Editing a nanobody against a universal stress protein

The target is a universal stress protein from Actinomycetes.

Target sequence: MDAQRTVLVGTDGSASSFTAVERAARLAADTRADLVIVCAYQPLSGPELVRAQEELGEEAYQVVGSAPAEESLRAARARAEAQGAAHVQLRAVEGDPVTVLVRVARECSADLLVVGNRGLRSLAGRLLGSVPADVARKAGVDVLIVHTT

Starting nanobody, numbered sequentially along the chain: EVQLVESGGGLVQPGGSLRLSCAASGVTSNPDLTGWFRQAPGKGREFVATHYQRGDVSRTNYADSVKGRFTISRDNAGNSVYLQMNSLRAEDTAVYYCLFLFIERGGGPTLNFYWGQGTQVTVSS

Backbone model:
């Protein structure tokens, strides 16, 4: 019996990324793998933080820090559990999405990294800098790119 | 360009109800945060209610002064937001402004704020 398998999937909280989460969750359930869901977040720049505070006052917290990522992860967990995934871990990690996904994949020894195909519609595959293309190039593990339409 | 059209304000007696509407045009995506703020004469703009939504994630927040009396809602298309105001009081008298916020998440996040022109709500006997 091989060691416990781990499927890793990224989400940015969008409906299209949740399609990738559902696919990853079905794969994890079918293979009895652990599922790790990661959401990378980046802090607002200084000027954008000031704008958020000026426009929203005390409500600026809704759009700063890790709070939106944590909310996205909670929703992603609910969708994964609905697909039958039993062992779901959530990670909100500060950083560039590609760097975060690659790093977490290495840290959890992921066997499969799942990403949506947002940004891959180009005929030439020139979505350089897009999360799916950069992840496929840098991951060092099998990558599944889910068509999310 | 995104434009917001507010409606539903007016004069109402204490204890009455009003329903505010805010319709957005020129949008190319769903807003991440929508809401209502108000400004009474001589005061700063005050938070009333917000609705955060991205995909299936949603949350509403209310100012303590309006909890249980006001309800924010959004239509399924996401281009209109509503504020149902019940049990109105004199202190609810203000200009009510709707807010749409769009967050572009590529690279560092960019916040795009859009405010309506405001609709007057007056609660008076």
């Amino acid at each position: 019996m091989d060691a416990q398998r781990t499927v890793l999937v990224g989400t940015d909280g969008s409906a299209s990324s949740f399609t990738a989460v559902e696919r990853a969750a079905r794969l994890a359930a079918d293979t009895r793998a652990d599922l790790v869901i990661v959401c990378a977040y980046q802090p607002l720049s200084g000027p954008e933080l000031v704008r958020a505070q000026e426009e929203l006052g005390e409500e600026a917290y809704q759009v700063v820090g890790s709070a939106p990522a944590e909310e996205s992860l909670r929703a992603a967990r609910a969708r994964a559990e609905a697909q039958g995934a039993a062992h779901v871990q959530l990670r909100a990690v500060e950083g560039d999405p590609v760097t975060v996904l690659v790093r977490v994949a290495r840290e959890c020894s992921a066997d499969l990294l799942v990403v949506g195909n947002r940004g891959l519609r180009s005929l030439a595959g020139r979505l350089l800098g897009s999360v799916p293309a950069d992840v496929a190039r840098k991951a060092g593990v099998d990558v599944l790119i889910v068509h999310t339409t | 360009e995104v434009q917001l059209v507010e409606s539903g304000g007016g004069l109402v007696q204490p204890g009455g109800s009003l329903r505010l509407s805010c319709a957005a045009s020129g949008v190319t995506s769903n807003p991440d945060l929508t809401g209502w703020f108000r400004q009474a004469p001589g005061k700063g703009r005050e938070f009333v209610a917000t609705h955060y939504q991205r995909g299936d994630v949603s949350r509403t927040n209310y100012a303590d002064s309006v909890k249980g009396r006001f309800t924010i809602s959004r239509d399924n298309a996401g281009n209109s937001v509503y504020l149902q105001m019940n049990s109105l009081r004199a202190e609810d008298t203000a200009v009510y402004y709707c807010l749409f916020l769009f967050i572009e998440r590529g690279g560092g996040p960019t916040l795009n704020f859009y405010w309506g022109q405001g609709t007057q709500v007056t609660v008076s006997s």

Every structure and change in binding described here is predicted, not measured.

Is the binder expected to keep, gain or lose binding with Y to L at position 52 and D to V at position 56? It is likely to keep it, and the starting design remains the parent. Binder V56 gives up the aspartate's salt bridge to target R79, but keeps target F18, adds packing on A15 and forms a backbone hydrogen bond with G13. Binder position 52 only grazes the target either way. The gains and losses may cancel.

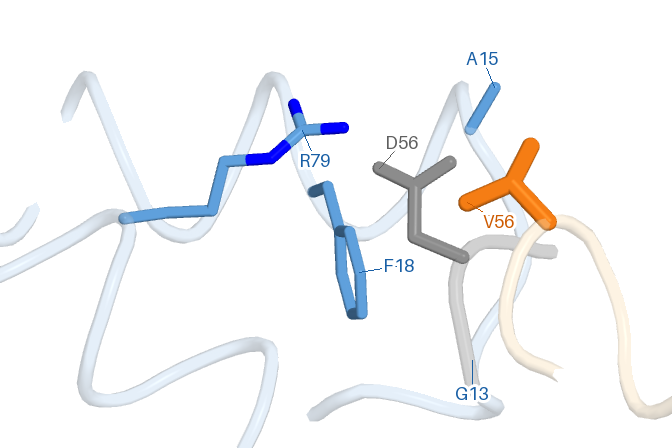
D to V at position 56, with the old side chain gray, the new one orange, and target G13, A15, F18 and R79 blue. The close-ups each come from a single predicted structure, whose polar contacts are dashed; some don't hold up in repeat predictions, and the text doesn't count them.

With L to M at position 101, is predicted binding tightened or loosened? Seemingly neither, so the parent stays. The leucine brushes target L56 and V63, while the flexible methionine rests against V63. Binder I103 loses its own contact with V63, so one nonpolar side chain may simply replace another.

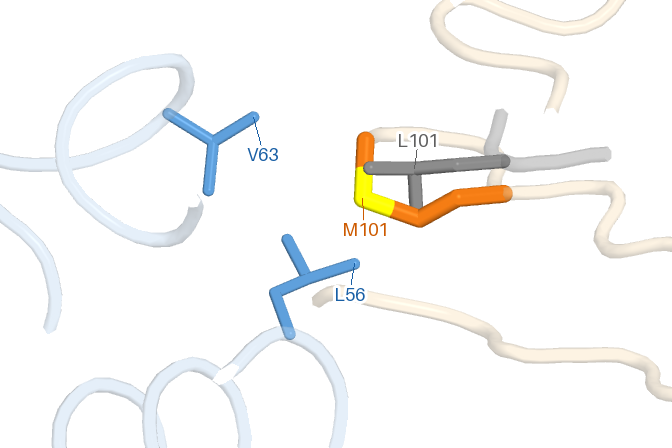
L to M at position 101, beside target L56 and V63.

Is it an upgrade to combine Y to L at position 52, R to I at position 54, D to V at position 56 and R to K at position 59? Yes, a predicted upgrade, and this becomes the parent. Binder R54 touches target G13 and hydrogen-bonds to the D12 backbone, whereas I54 lies against target P68 and E71. Binder V56 repeats its earlier contacts, and K59 keeps the salt bridge to target E71, here without the arginine's closeness to positively charged target R74. Since the edits at 52 and 56 are neutral as a pair, the gain appears to need one or both of the others.

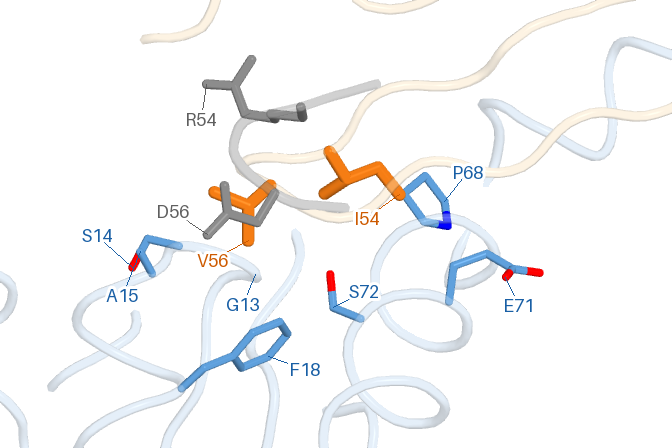
D to V at position 56 and R to I at position 54, with the old binder overlaid on the new pose, near target G13, F18, P68 and E71.

Should we expect L to Y at position 111 to keep, gain or lose binding? Binding is likely to hold level, and the parent is unchanged. The tyrosine retains target L44 and the backbone hydrogen bonds to E48 and R51, and trades A52 for packing and a hydrogen bond at V63. Binder P109 also lets go of target Q42, so the longer reach seems to bring only an exchange of contacts.

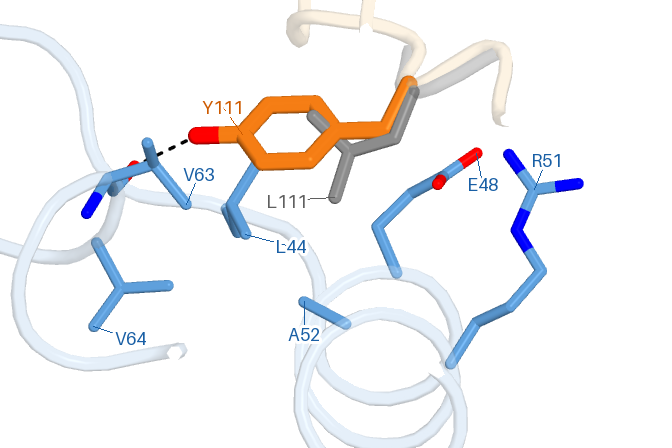
L to Y at position 111, among target L44, E48, R51, A52 and V63.

With I to M at position 54 and F to Y at position 113, is binding tightened or loosened? Loosened, by the look of the prediction, so neither edit is kept. Binder M54 holds target P68 but loses E71. Binder Y113 still lies along target R51, E55 and L56, but hydrogen-bonds to the backbone of A52 where the phenylalanine packs against that residue. Nonpolar contacts from binder L33, V57 and L101 also disappear. Poorer packing may be the cost, though neither edit can be singled out.

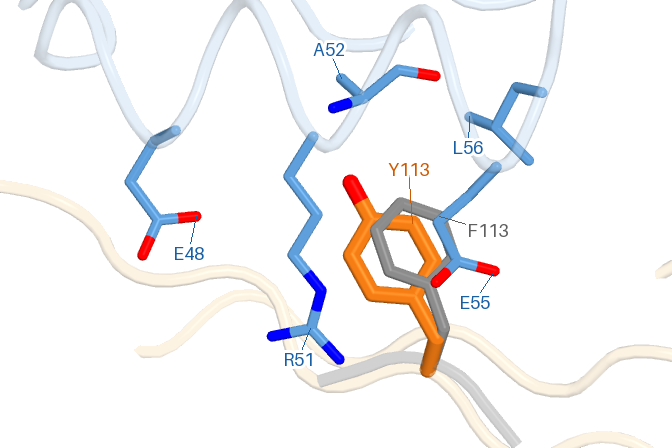
F to Y at position 113, against target R51, A52, E55 and L56.

Is G to Y at position 107 with P to Y at position 109 an upgrade? No, a large predicted downgrade, and the parent stands. In the parent, binder G107 skims target Q42, and P109 sits on target Q42, P43 and L44. The tyrosines land elsewhere, Y107 on target D96 and Y109 on target Y41 and P68. The pose shifts, and binder V56 loses target G13, A15 and F18. Glycine and proline both shape loops, so replacing them with bulky rings may distort CDR3, the third binding loop.

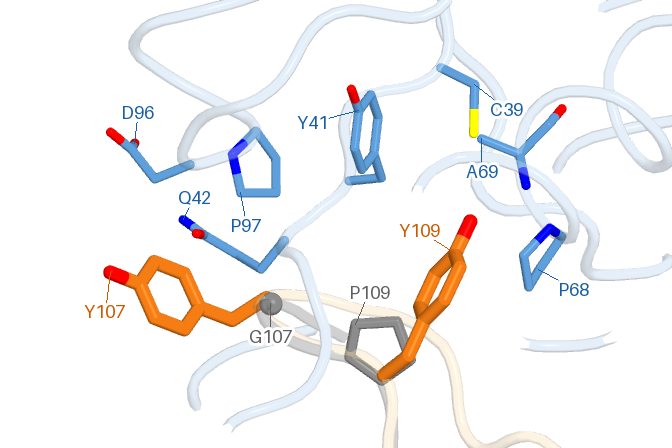
G to Y at position 107 and P to Y at position 109, with the old binder overlaid on the new pose, near target Y41, Q42, P68 and D96.

Is the variant with I to N at position 54 expected to keep, gain or lose binding? It is likely to lose binding, so isoleucine stays. The asparagine still touches target P68 and adds hydrogen bonds to its backbone and to S72, but gives up packing on E71. A polar group must shed water to make such bonds, and here they may not repay that cost.

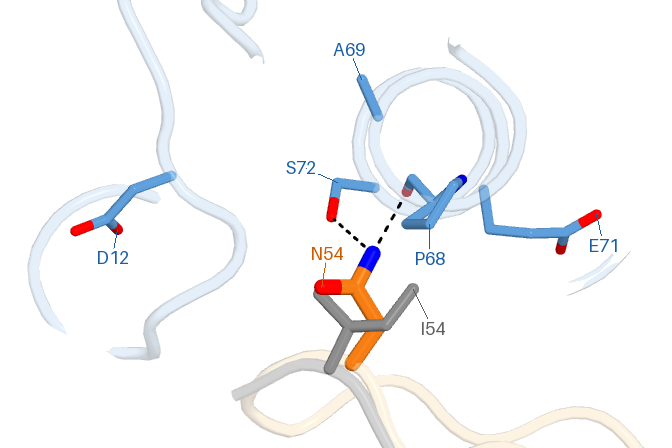
I to N at position 54, beside target P68, E71 and S72.

Does P to K at position 109 tighten or loosen modelled binding? Seemingly neither, and the parent keeps proline. The lysine stays on target L44 and replaces packing on Q42 and P43 with a hydrogen bond to the Q42 backbone. Proline's rigid ring therefore looks dispensable here.

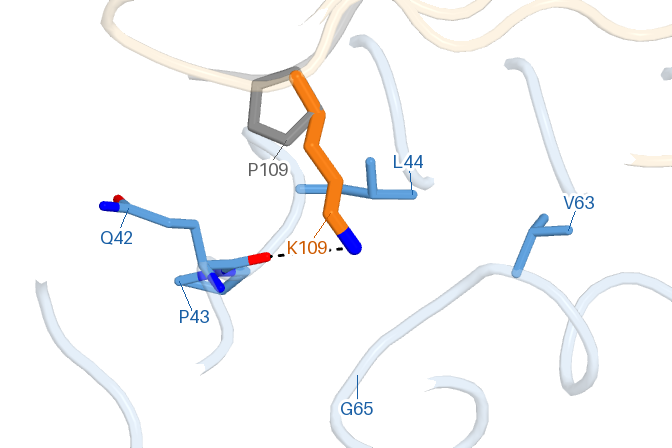
P to K at position 109, next to target Q42, P43 and L44.

Is L to I at position 33 with L to S at position 101 an upgrade? No, a predicted downgrade, and both are dropped. Binder position 33 moves from target L56 to V63, while the small, polar S101 loses the leucine's hold on V63 and finds no lasting partner. Thinner cover over these nonpolar target residues is a plausible cause, with either edit possibly responsible.

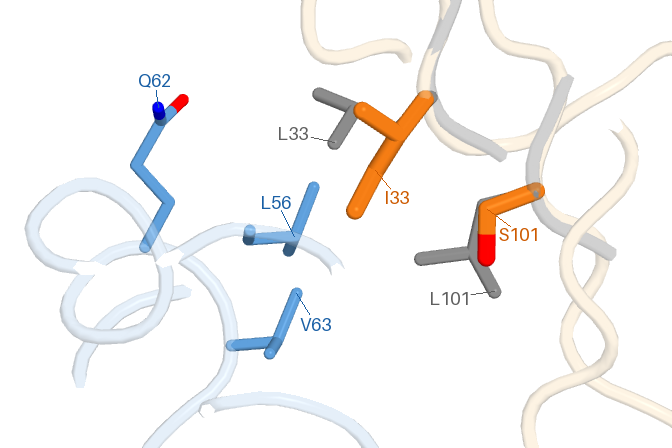
L to I at position 33 and L to S at position 101, with target L56, Q62 and V63.

Would L to A at position 111 be expected to keep, gain or lose binding? It is likely to gain binding, and the variant becomes the parent. Binder A111 keeps target L44 and the backbone hydrogen bond to E48, but loses A52 and the bond to R51. Binder P109 also comes off target L44. These losses do not explain the improvement.

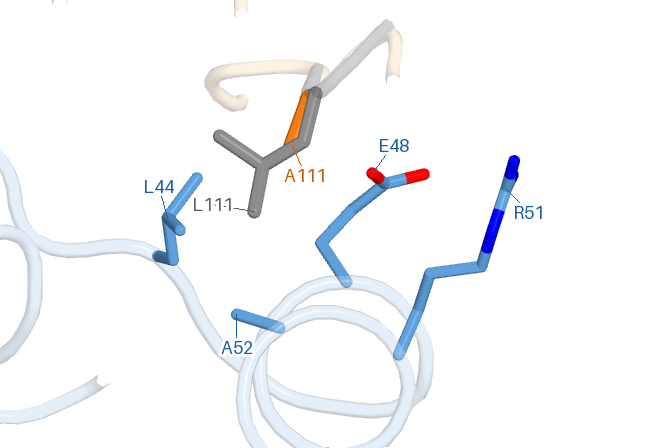
L to A at position 111, near target L44, E48, R51 and A52.

With L to F at positions 52 and 99, L to S at position 101 and I to P at position 103, is binding tightened or loosened? Greatly loosened, according to the prediction, so the parent stays. Where the leucines make only glancing contact, binder F52 presses on target P68 and E71, and F99 on target L56. Binder P103 meets target A124. However, binder I54 loses P68, L33 loses L56, and S101 hardly reaches target V63. The rings may displace useful neighbors, although the serine or proline could matter as much.

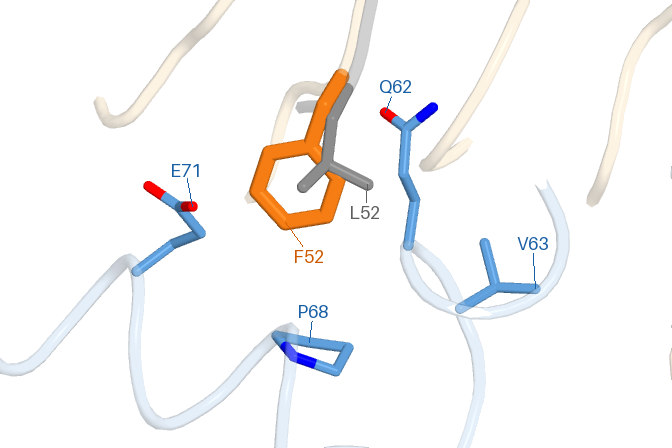
L to F at position 52, with target Q62, V63, P68 and E71.

Is L to Y at position 33 with L to S at position 101 an upgrade? No, a steep downgrade in predicted binding, and it is set aside. Binder Y33 keeps target L56 and V63 and adds packing and a hydrogen bond at Q62. Binder S101 again loses V63, while P109 and A111 slip off target Q42 and L44. Every step containing S101 fares worse, which casts suspicion on the serine, though it is never tested alone.

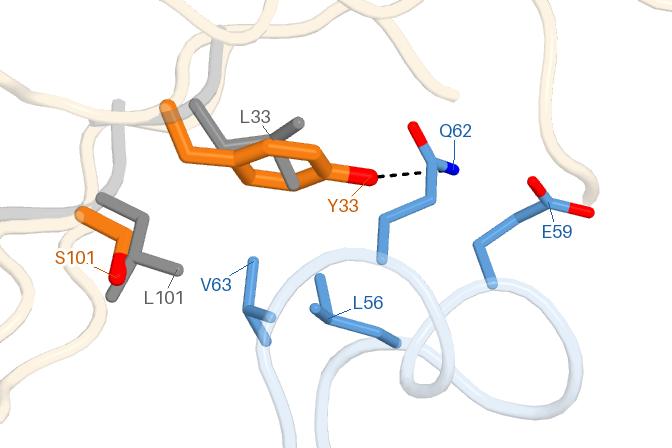
L to Y at position 33 and L to S at position 101, beside target L56, Q62 and V63.

Is binding expected to be kept, gained or lost with V to E at position 57, L to I at position 101, I to L at position 103 and F to T at position 113? Much of it is likely to be lost, and the parent remains. In the parent, binder V57 rests on target F18 and A75, L101 on V63, and F113 along the helix from R51 to L56, while I103 makes only light contact. The variant cannot be placed reliably, so there are no new contacts to interpret. A charge at 57 and a missing ring at 113 are possible causes.

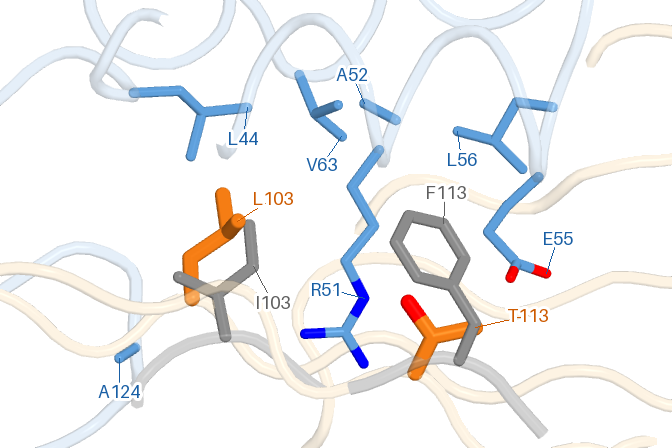
F to T at position 113 and I to L at position 103, with target L44, R51, A52, E55, L56 and V63.

With D to I at position 32 and G to R at position 108, is binding tightened or loosened? Tightened, by the look of the prediction, and both edits enter the parent. Neither old residue has a lasting target contact. Binder I32 now settles on target V63 and P68, while R108 only brushes target S45. Binder L52 and I103 also gain packing on target E71 and L44, respectively. Added nonpolar cover is an appealing explanation, but the edits are not tested separately.

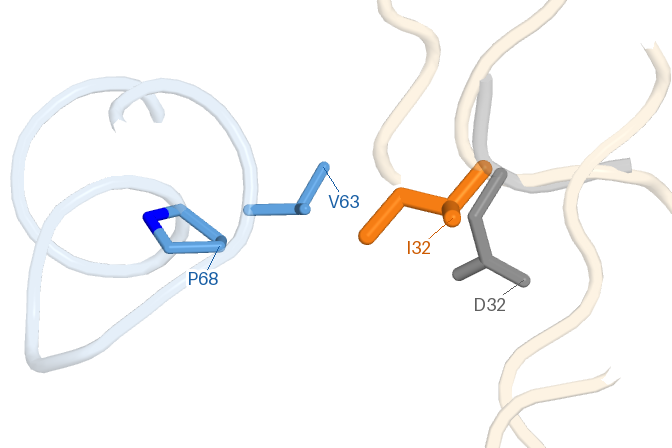
D to I at position 32, against target V63 and P68.

Is L to M at position 101 with N to D at position 112 an upgrade? No, more of a predicted sidegrade, so the parent is retained. Methionine covers target V63 as leucine does, and binder position 112 has no steady partner in either form. Small exchanges elsewhere may balance, with new packing on target L56 and E48 and lost packing on Q42 and L44.

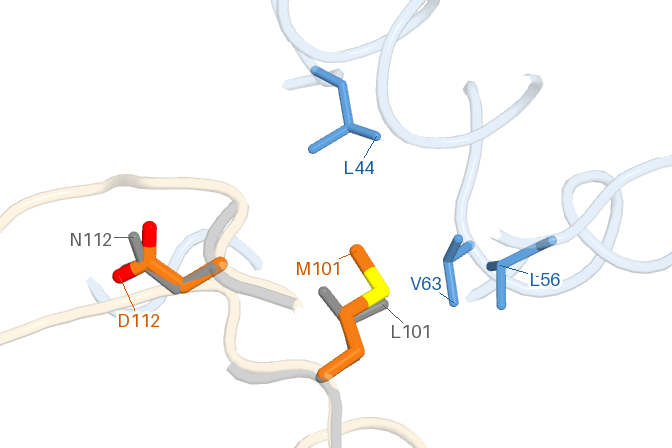
L to M at position 101 and N to D at position 112, near target L44, V63 and L56.

The best design carries I32, L52, I54, V56, K59, R108 and A111. It is predicted to bind far better than the start, with a confidently modelled interface.

Its sequence is: EVQLVESGGGLVQPGGSLRLSCAASGVTSNPILTGWFRQAPGKGREFVATHLQIGVVSKTNYADSVKGRFTISRDNAGNSVYLQMNSLRAEDTAVYYCLFLFIERGGRPTANFYWGQGTQVTVSS

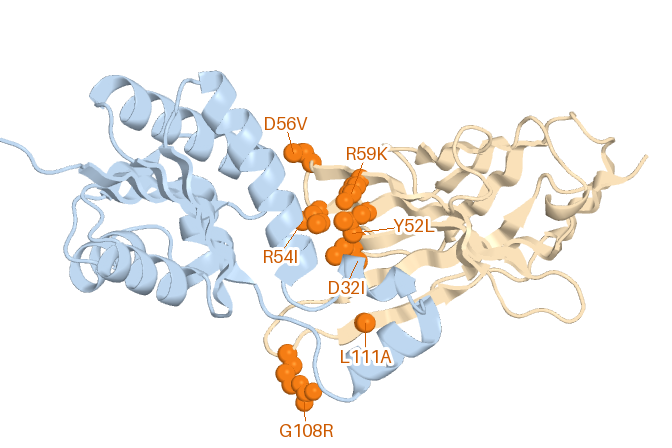
The final complex, with the target pale blue, the binder pale orange and side chains that differ from the start as orange spheres.

The predictions favor a binder that covers this target's nonpolar surfaces with mostly aliphatic side chains. Binder I32, L33 and L101 gather around target V63, with L33 also on L56. Binder I54 lies on target P68, and valines at 56 and 57 share target F18. The ring of binder F113 spans target R51, A52, E55 and L56, while alanine does best of the residues tried at 111, beside target L44. Polar contacts complete the interface, with binder K59 pairing with target E71, and binder T50, N61 and W115 hydrogen-bonding to target Q62, to E59 and Y61, and to E55, respectively.

The predictions tolerate methionine at 101 and lysine at 109. They disfavor asparagine at 54, paired tyrosines at 107 and 109, and the combinations that put serine at 101 or replace F113. On this surface, they give little reason to trade nonpolar packing for an extra hydrogen bond.